# Designing a minibinder for an acidic patch on a phage protein

The surface this minibinder covers on its target, a phage protein, consists mostly of loops, with a little helix and strand. It is rich in aspartate and glutamate, interspersed with aromatic rings and a proline.

Target sequence: MPEQKIVFIQQAPVIRDENGFFQHPDMPDFDEGDGEKCKAWVAEQALEVGMVELEYASDKAVADRYFEAGDPDCSYWEPDRPDGEGWFCLAIHDTDDGPVCWWARRVVTP

Starting binder: RRTARQLLRLIAEAKADPGLNALSGAYFDEVESYVRANPGLTENELYRVLHGYRMHLRRMRRELAEAAQ

Backbone model:
Amino acid sequence: MPEQKIVFIQQAPVIRDENGFFQHPDMPDFDEGDGEKCKAWVAEQALEVGMVELEYASDKAVADRYFEAGDPDCSYWEPDRPDGEGWFCLAIHDTDDGPVCWWARRVVTP
Amino acid sequence: RRTARQLLRLIAEAKADPGLNALSGAYFDEVESYVRANPGLTENELYRVLHGYRMHLRRMRRELAEAAQ
Repeated sequence: MPEQKIVFIQQAPVIRDENGFFQHPDMPDFDEGDGEKCKAWVAEQALEVGMVELEYASDKAVADRYFEAGDPDCSYWEPDRPDGEGWFCLAIHDTDDGPVCWWARRVVTP
Repeated sequence: RRTARQLLRLIAEAKADPGLNALSGAYFDEVESYVRANPGLTENELYRVLHGYRMHLRRMRRELAEAAQ
């Protein structure tokens, strides 16, 4: 029986595939409908999550390229980092509403 | 990637919507047939089909919303 140690996910190099998507290698592969499992994992990891969407990117030309010009490759998108320190990328993935980026940072308890 | 599952789910949802199905039902059937007939599509090829399908749905939903005004 392995020791009950929590291995805390850390920043990894963001290596995006040919369409600009990324999945952190140590993030569990959550399926559609796994929202509760994902919330539990985030809490277990002591993470705060910030999500940004390509549709609402501050650079509107980038959003228009994907949504209006129909270019499926989002590698030109540099997702906006949320306000504050310590954010690292967990994922850049497609959704029904277009690409989203998951940012995370460690929640420090006093 | 779960691209094929996402695409087939979106097709099923669109076919169940009377407005969307009336506008594009034949197109939905063609996309479904293509995906099912081509099990060798790579994840990248499937993503490009999914992207085109999503852009079509986005346009159709916009048209339905405008017609309802």

All structures and outcomes here are predictions, with no binding measurements behind them.

The binder meets the target through helices 1 and 3. Each variant is built on and compared with the reference, the best design so far, and its substitutions carry forward only if it becomes the new reference.

## Variant 1

Q: R2 in helix 1 forms salt bridges with target D29 and D31, while R58 in helix 3 contacts target E55 and F67. What does R2P+R58Y do?

A: The modelled interaction gets much weaker, and no reliable pose emerges. Lost positive charge may be responsible, as may proline's backbone constraint.

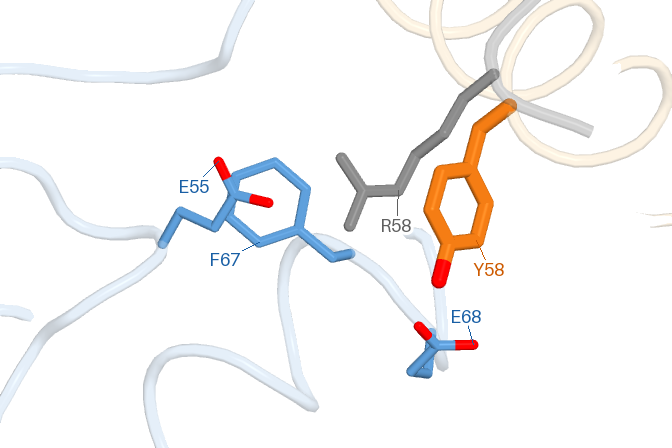
R58Y overlaid on the earlier pose, with the old side chain gray, the new one orange, and target E55, F67 and E68 blue. Throughout, dashed lines are the polar contacts of just the one model drawn; the discussion ignores those that don't recur across predictions.

## Variant 2

Q: Q6 has no lasting contact, while R54 pairs with target D94 and D96 and hydrogen-bonds to the T95 backbone. How does Q6R+R54K fare?

A: A much stronger modelled interaction makes this the reference. R6 forms salt bridges with target E32, D94 and D96 and bonds to the T95 backbone. K54 keeps the D94 and T95 bonds, although binder H51 loses hydrogen bonds. The added charge plausibly helps, but neither substitution is tested alone.

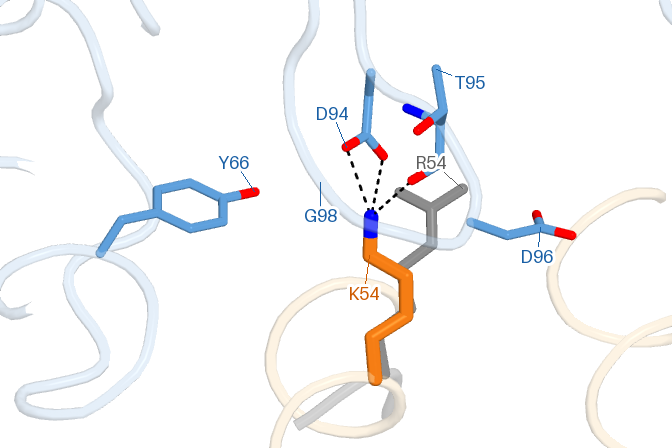
R54K beside target Y66, D94, T95 and D96.

## Variant 3

Q: R48 hydrogen-bonds to target N19, and K54 contacts target D94, T95 and D96. What follows from R48Y+K54H?

A: The modelled interaction weakens sharply, leaving the binder's placement uncertain. Largely neutral rings probably suit this acidic surface less than flexible cations do.

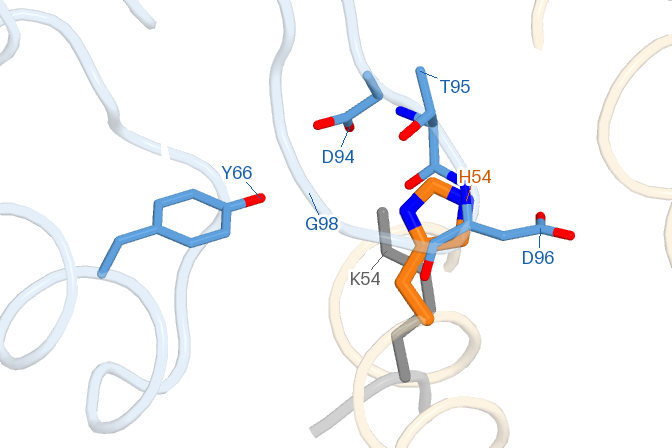
K54H near target D94, T95 and D96.

## Variant 4

Q: L10 rests against target D96, and M55 against target F67. What happens with L10M+M55I?

A: The modelled interaction gets stronger, and this becomes the reference. Both positions keep their partners, and K54 gains a hydrogen bond to target Y66, although binder E13 nears the like-charged D96. A better side-chain fit at either position could explain the gain.

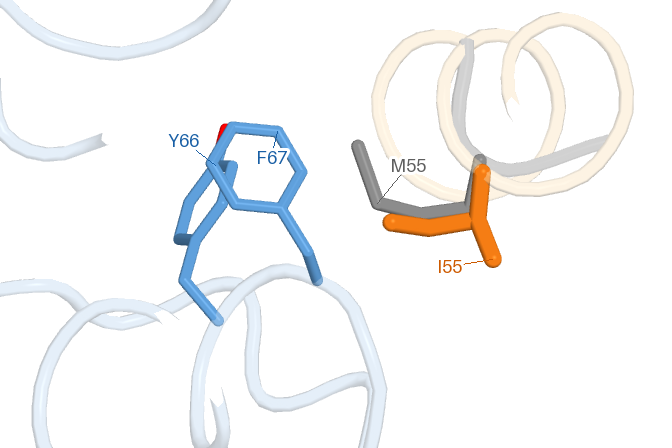
M55I with target Y66 and F67.

## Variant 5

Q: R6 forms salt bridges with target D94 and D96, and R62 with target E68. What is the effect of R6K+R62Y?

A: It weakens the modelled interaction. K6 holds target D94 and T95 but not D96, and Y62 finds no regular partner. The lost charge pairing is the likely cost.

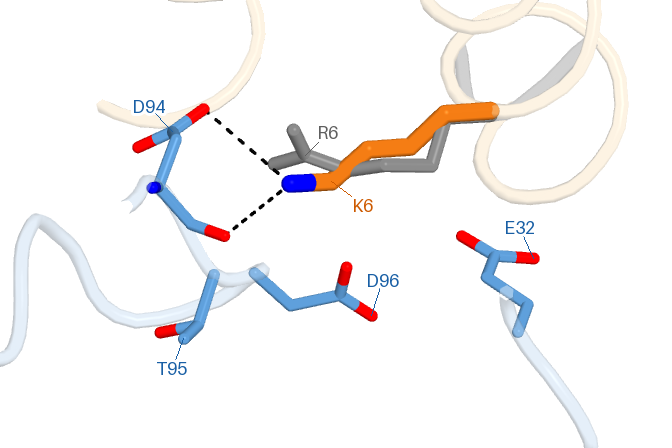
R6K among target E32, D94, T95 and D96.

## Variant 6

Q: R48 touches target N19 and P72, while L64 has no persistent contact. How does R48F+L64E compare?

A: The modelled interaction is far weaker. F48 lies against target D71 and P72 without bonding to N19, and binder R62 loses target E68. E64 remains unpartnered, though its negative charge may compound these losses.

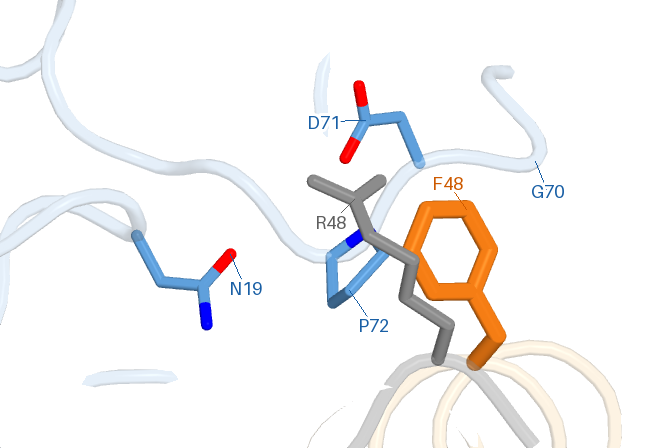
R48F beside target N19, D71 and P72.

## Variant 7

Q: K54 contacts target Y66 and D94 through D96, while I55 leans on target F67. What does K54R+I55M do?

A: The modelled interaction gets weaker. R54 keeps lysine's polar bonds, M55 shifts to target G70, and R6 loses its bond to the target's T95 backbone. The longer side chains may disturb the local fit.

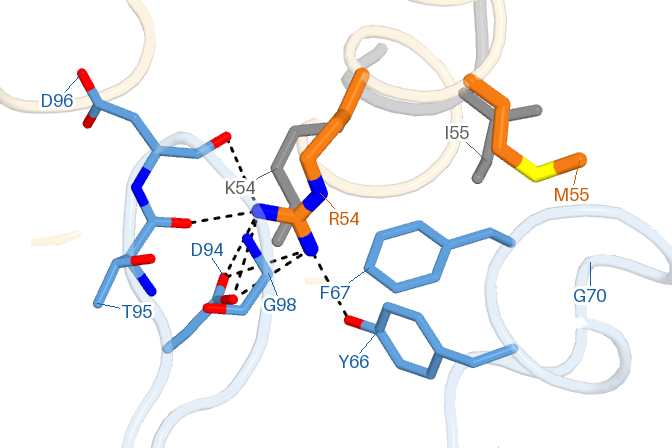
K54R+I55M with target Y66, F67, G70 and D94.

## Variant 8

Q: Y47 nestles among target N19, F21, P72 and D94 and bonds to Y66. H51 covers target Y66, G70 and P72. What comes of Y47R+H51W?

A: A much weaker modelled interaction results. W51 retains histidine's contacts, but R47 touches only target F21, and R48 releases target N19. This suggests, without proving, that losing the tyrosine is the larger problem.

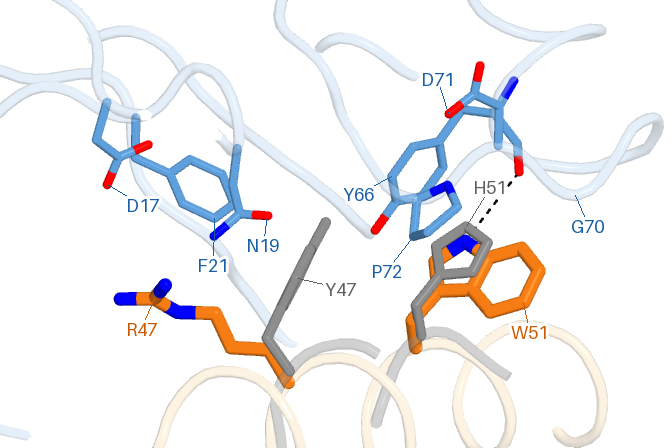
Y47R+H51W near target N19, F21, Y66 and P72.

## Variant 9

Q: H51 lies over target Y66, G70 and P72, bonding to the Y66 backbone, while Y53 has no stable contact. How does H51F+Y53F fare?

A: The modelled interaction strengthens, and both substitutions enter the reference. F51 gives up the hydrogen bond but extends its packing to target D71, while F53 stays out of contact. A nonpolar ring may suit this ledge, though an indirect contribution from F53 is possible.

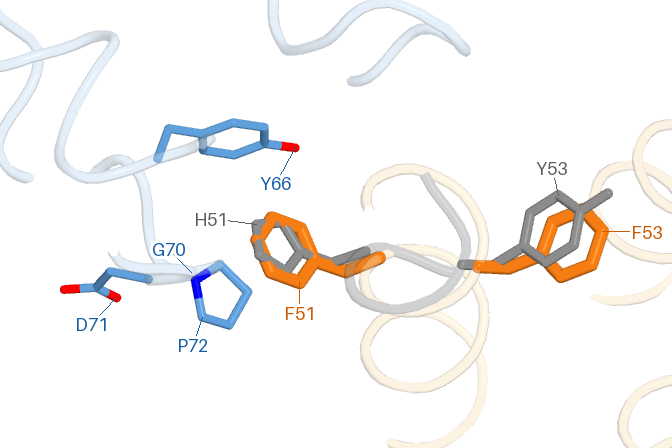
H51F+Y53F with target Y66, G70, D71 and P72.

## Variant 10

Q: R6 engages target D94 through D96, and R58 meets target E55 and F67. What happens with R6Y+R58H?

A: The modelled interaction loses strength. Y6 touches target E32 and hydrogen-bonds to D96, and H58 stays on target F67. These contacts apparently cannot replace the arginines' salt bridges.

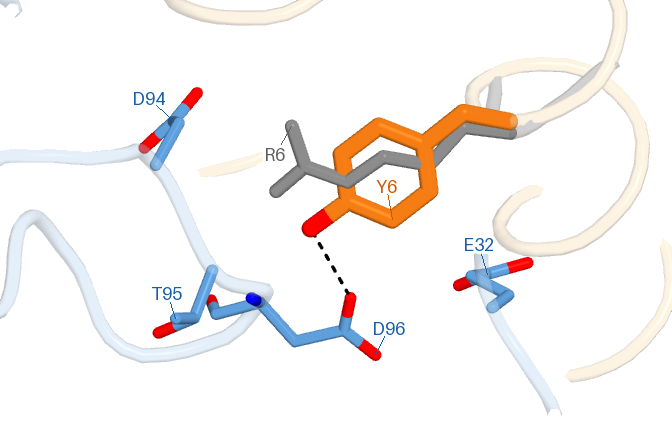
R6Y beside target E32, D94 and D96.

## Variant 11

Q: R2 pairs with target D29 and D31, and Y47 sits among target N19, F21, P72 and D94. What does R2F+Y47M change?

A: It makes the modelled interaction far weaker. F2 moves to target F21 and D94, M47 keeps only target N19 and P72, and R5 loses target D31. Poorer charge pairing and the missing tyrosine ring may both matter.

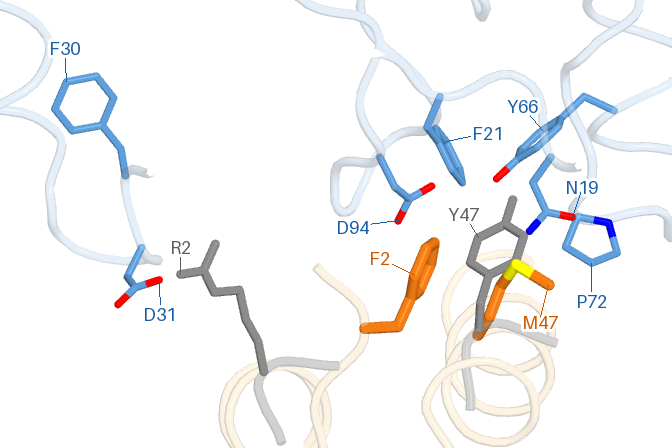
R2F+Y47M with target N19, F21, D31 and P72.

## Variant 12

Q: R6 bonds to target D94, T95 and D96, and M10 also touches D96. How does R6F+M10E compare?

A: The modelled interaction weakens greatly, with no dependable pose to inspect. Removing a cation and adding an anion beside the target's aspartates probably creates repulsion.

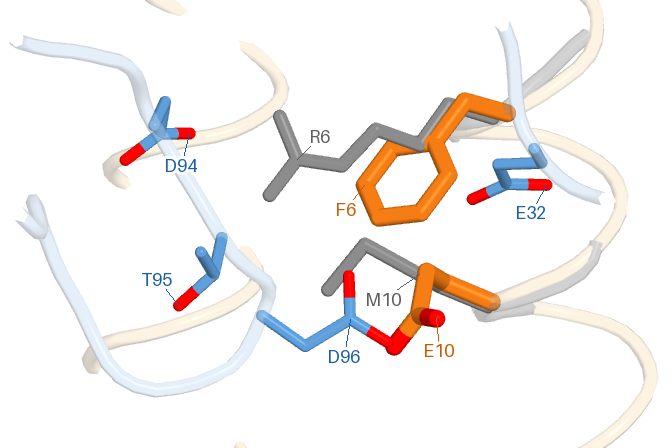
R6F+M10E overlaid on the earlier pose, near target E32, D94 and D96.

## Variant 13

Q: R6 contacts target D94 through D96, and I55 rests on target F67. What follows from R6G+I55V?

A: The result is a weaker modelled interaction. G6 has no lasting partner, and V55 only grazes target Y66 and F67. Both residues seem too small, and glycine may also loosen the helix.

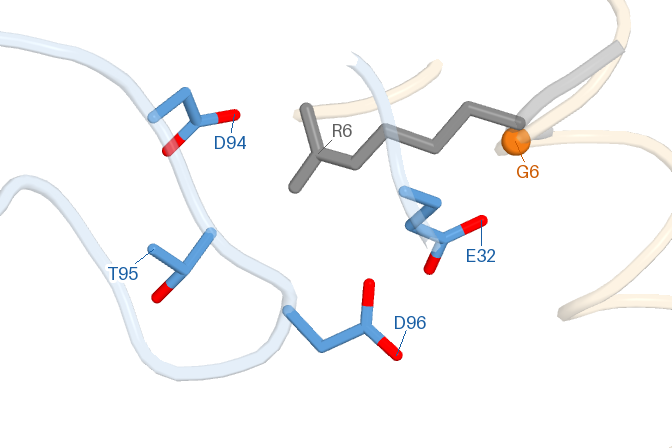
R6G near target D94, T95 and D96.

## Variant 14

Q: In the reference carrying F51, K54 meets target Y66 and D94 through D96, and I55 meets target F67. What does K54R+I55M do here?

A: The modelled interaction gets much weaker. R54 preserves the polar bonds, but M55 hardly reaches target F67. R54 and M10 lack contact with target D96, and F51 leaves target D71, suggesting a looser fit.

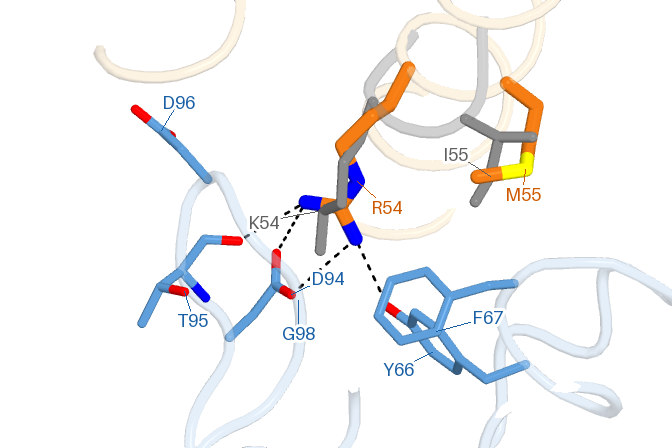
K54R+I55M beside target Y66, F67, D94 and D96.

## Variant 15

Q: R5 forms a salt bridge with target D31, and I55 touches target F67. What is the effect of R5F+I55R?

A: The modelled interaction ends up far weaker. F5 merely brushes target E32, while R55 leaves F67 for target G70 and the E68 backbone. Net charge is unchanged, so placement of charged and nonpolar groups appears to matter.

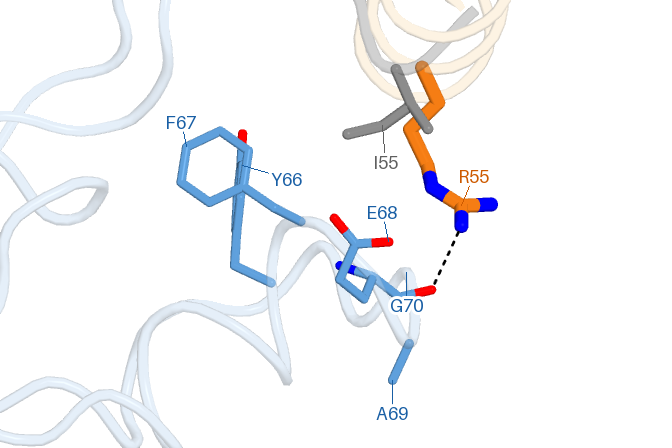
I55R with target F67, E68 and G70.

## Variant 16

Q: R48 contacts target N19 and P72, and K54 links target Y66 with D94 through D96. How does R48M+K54N fare?

A: It greatly weakens the modelled interaction, and the binder cannot be placed reliably. As in variant 3, removing both positive charges is a plausible cause.

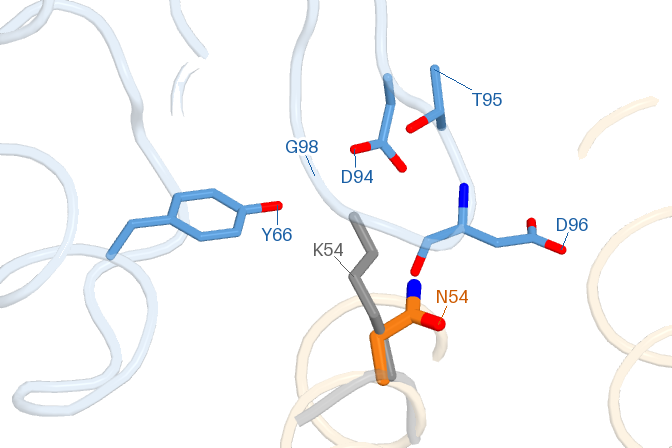
K54N overlaid on the earlier pose, beside target Y66, D94 and D96.

## Variant 17

Q: M10 lies against target D96, and F51 spans target Y66, G70, D71 and P72. What comes of M10K+F51V?

A: The modelled interaction becomes much weaker. K10 touches target D96 without forming a salt bridge, and V51 reaches only target Y66 and P72. Valine probably covers too little of the ledge, though K10 may share the blame.

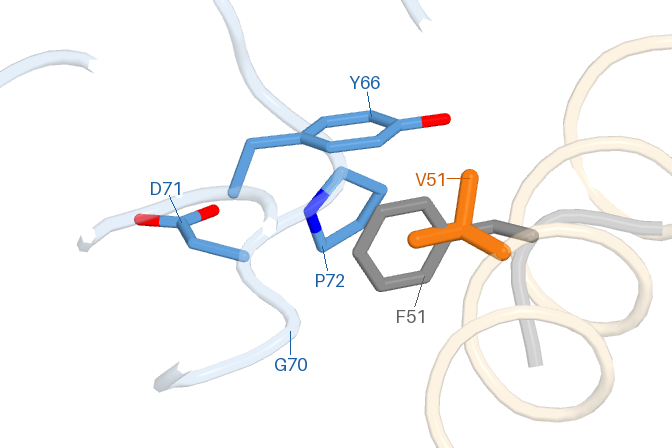
F51V near target Y66, G70, D71 and P72.

## What the target wants

The best design is variant 9, carrying Q6R+L10M+H51F+Y53F+R54K+M55I. Its modelled interaction is far stronger than the starting binder's, and its interface is predicted with confidence.

Final binder: RRTARRLLRMIAEAKADPGLNALSGAYFDEVESYVRANPGLTENELYRVLFGFKIHLRRMRRELAEAAQ

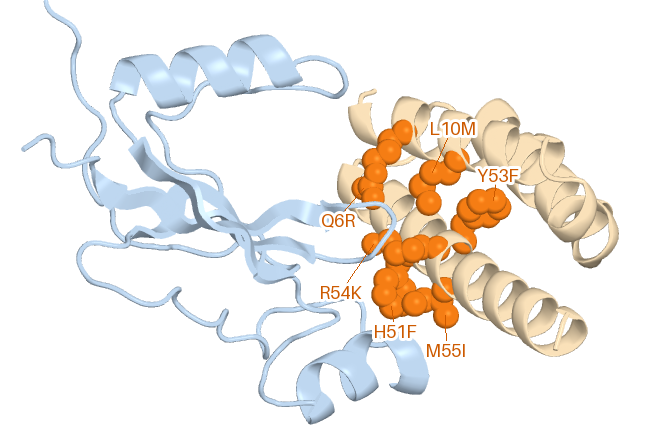
The final complex, with the target pale blue, the binder pale orange and the substituted side chains as orange spheres.

The predictions favor positive side chains placed against the target's acids. In helix 1, these are arginines at 2, 5, 6 and 9, facing target D29, D31, E32, D94 and D96, with M10 packed alongside. In helix 3, K54, R58 and R62 pair with target D94, E55 and E68 respectively, while N44 and R48 hydrogen-bond to target N19.

They also favor a closely packed center: tyrosine at 47 against target F21 and P72, phenylalanine at 51 over target Y66 and P72, and isoleucine at 55 on target F67.

Because substitutions come in pairs, preferences at single positions remain inferences. The predictions argue against trading interface cations for neutral residues, adding acid near target D96, or putting charged or smaller side chains into the packed center.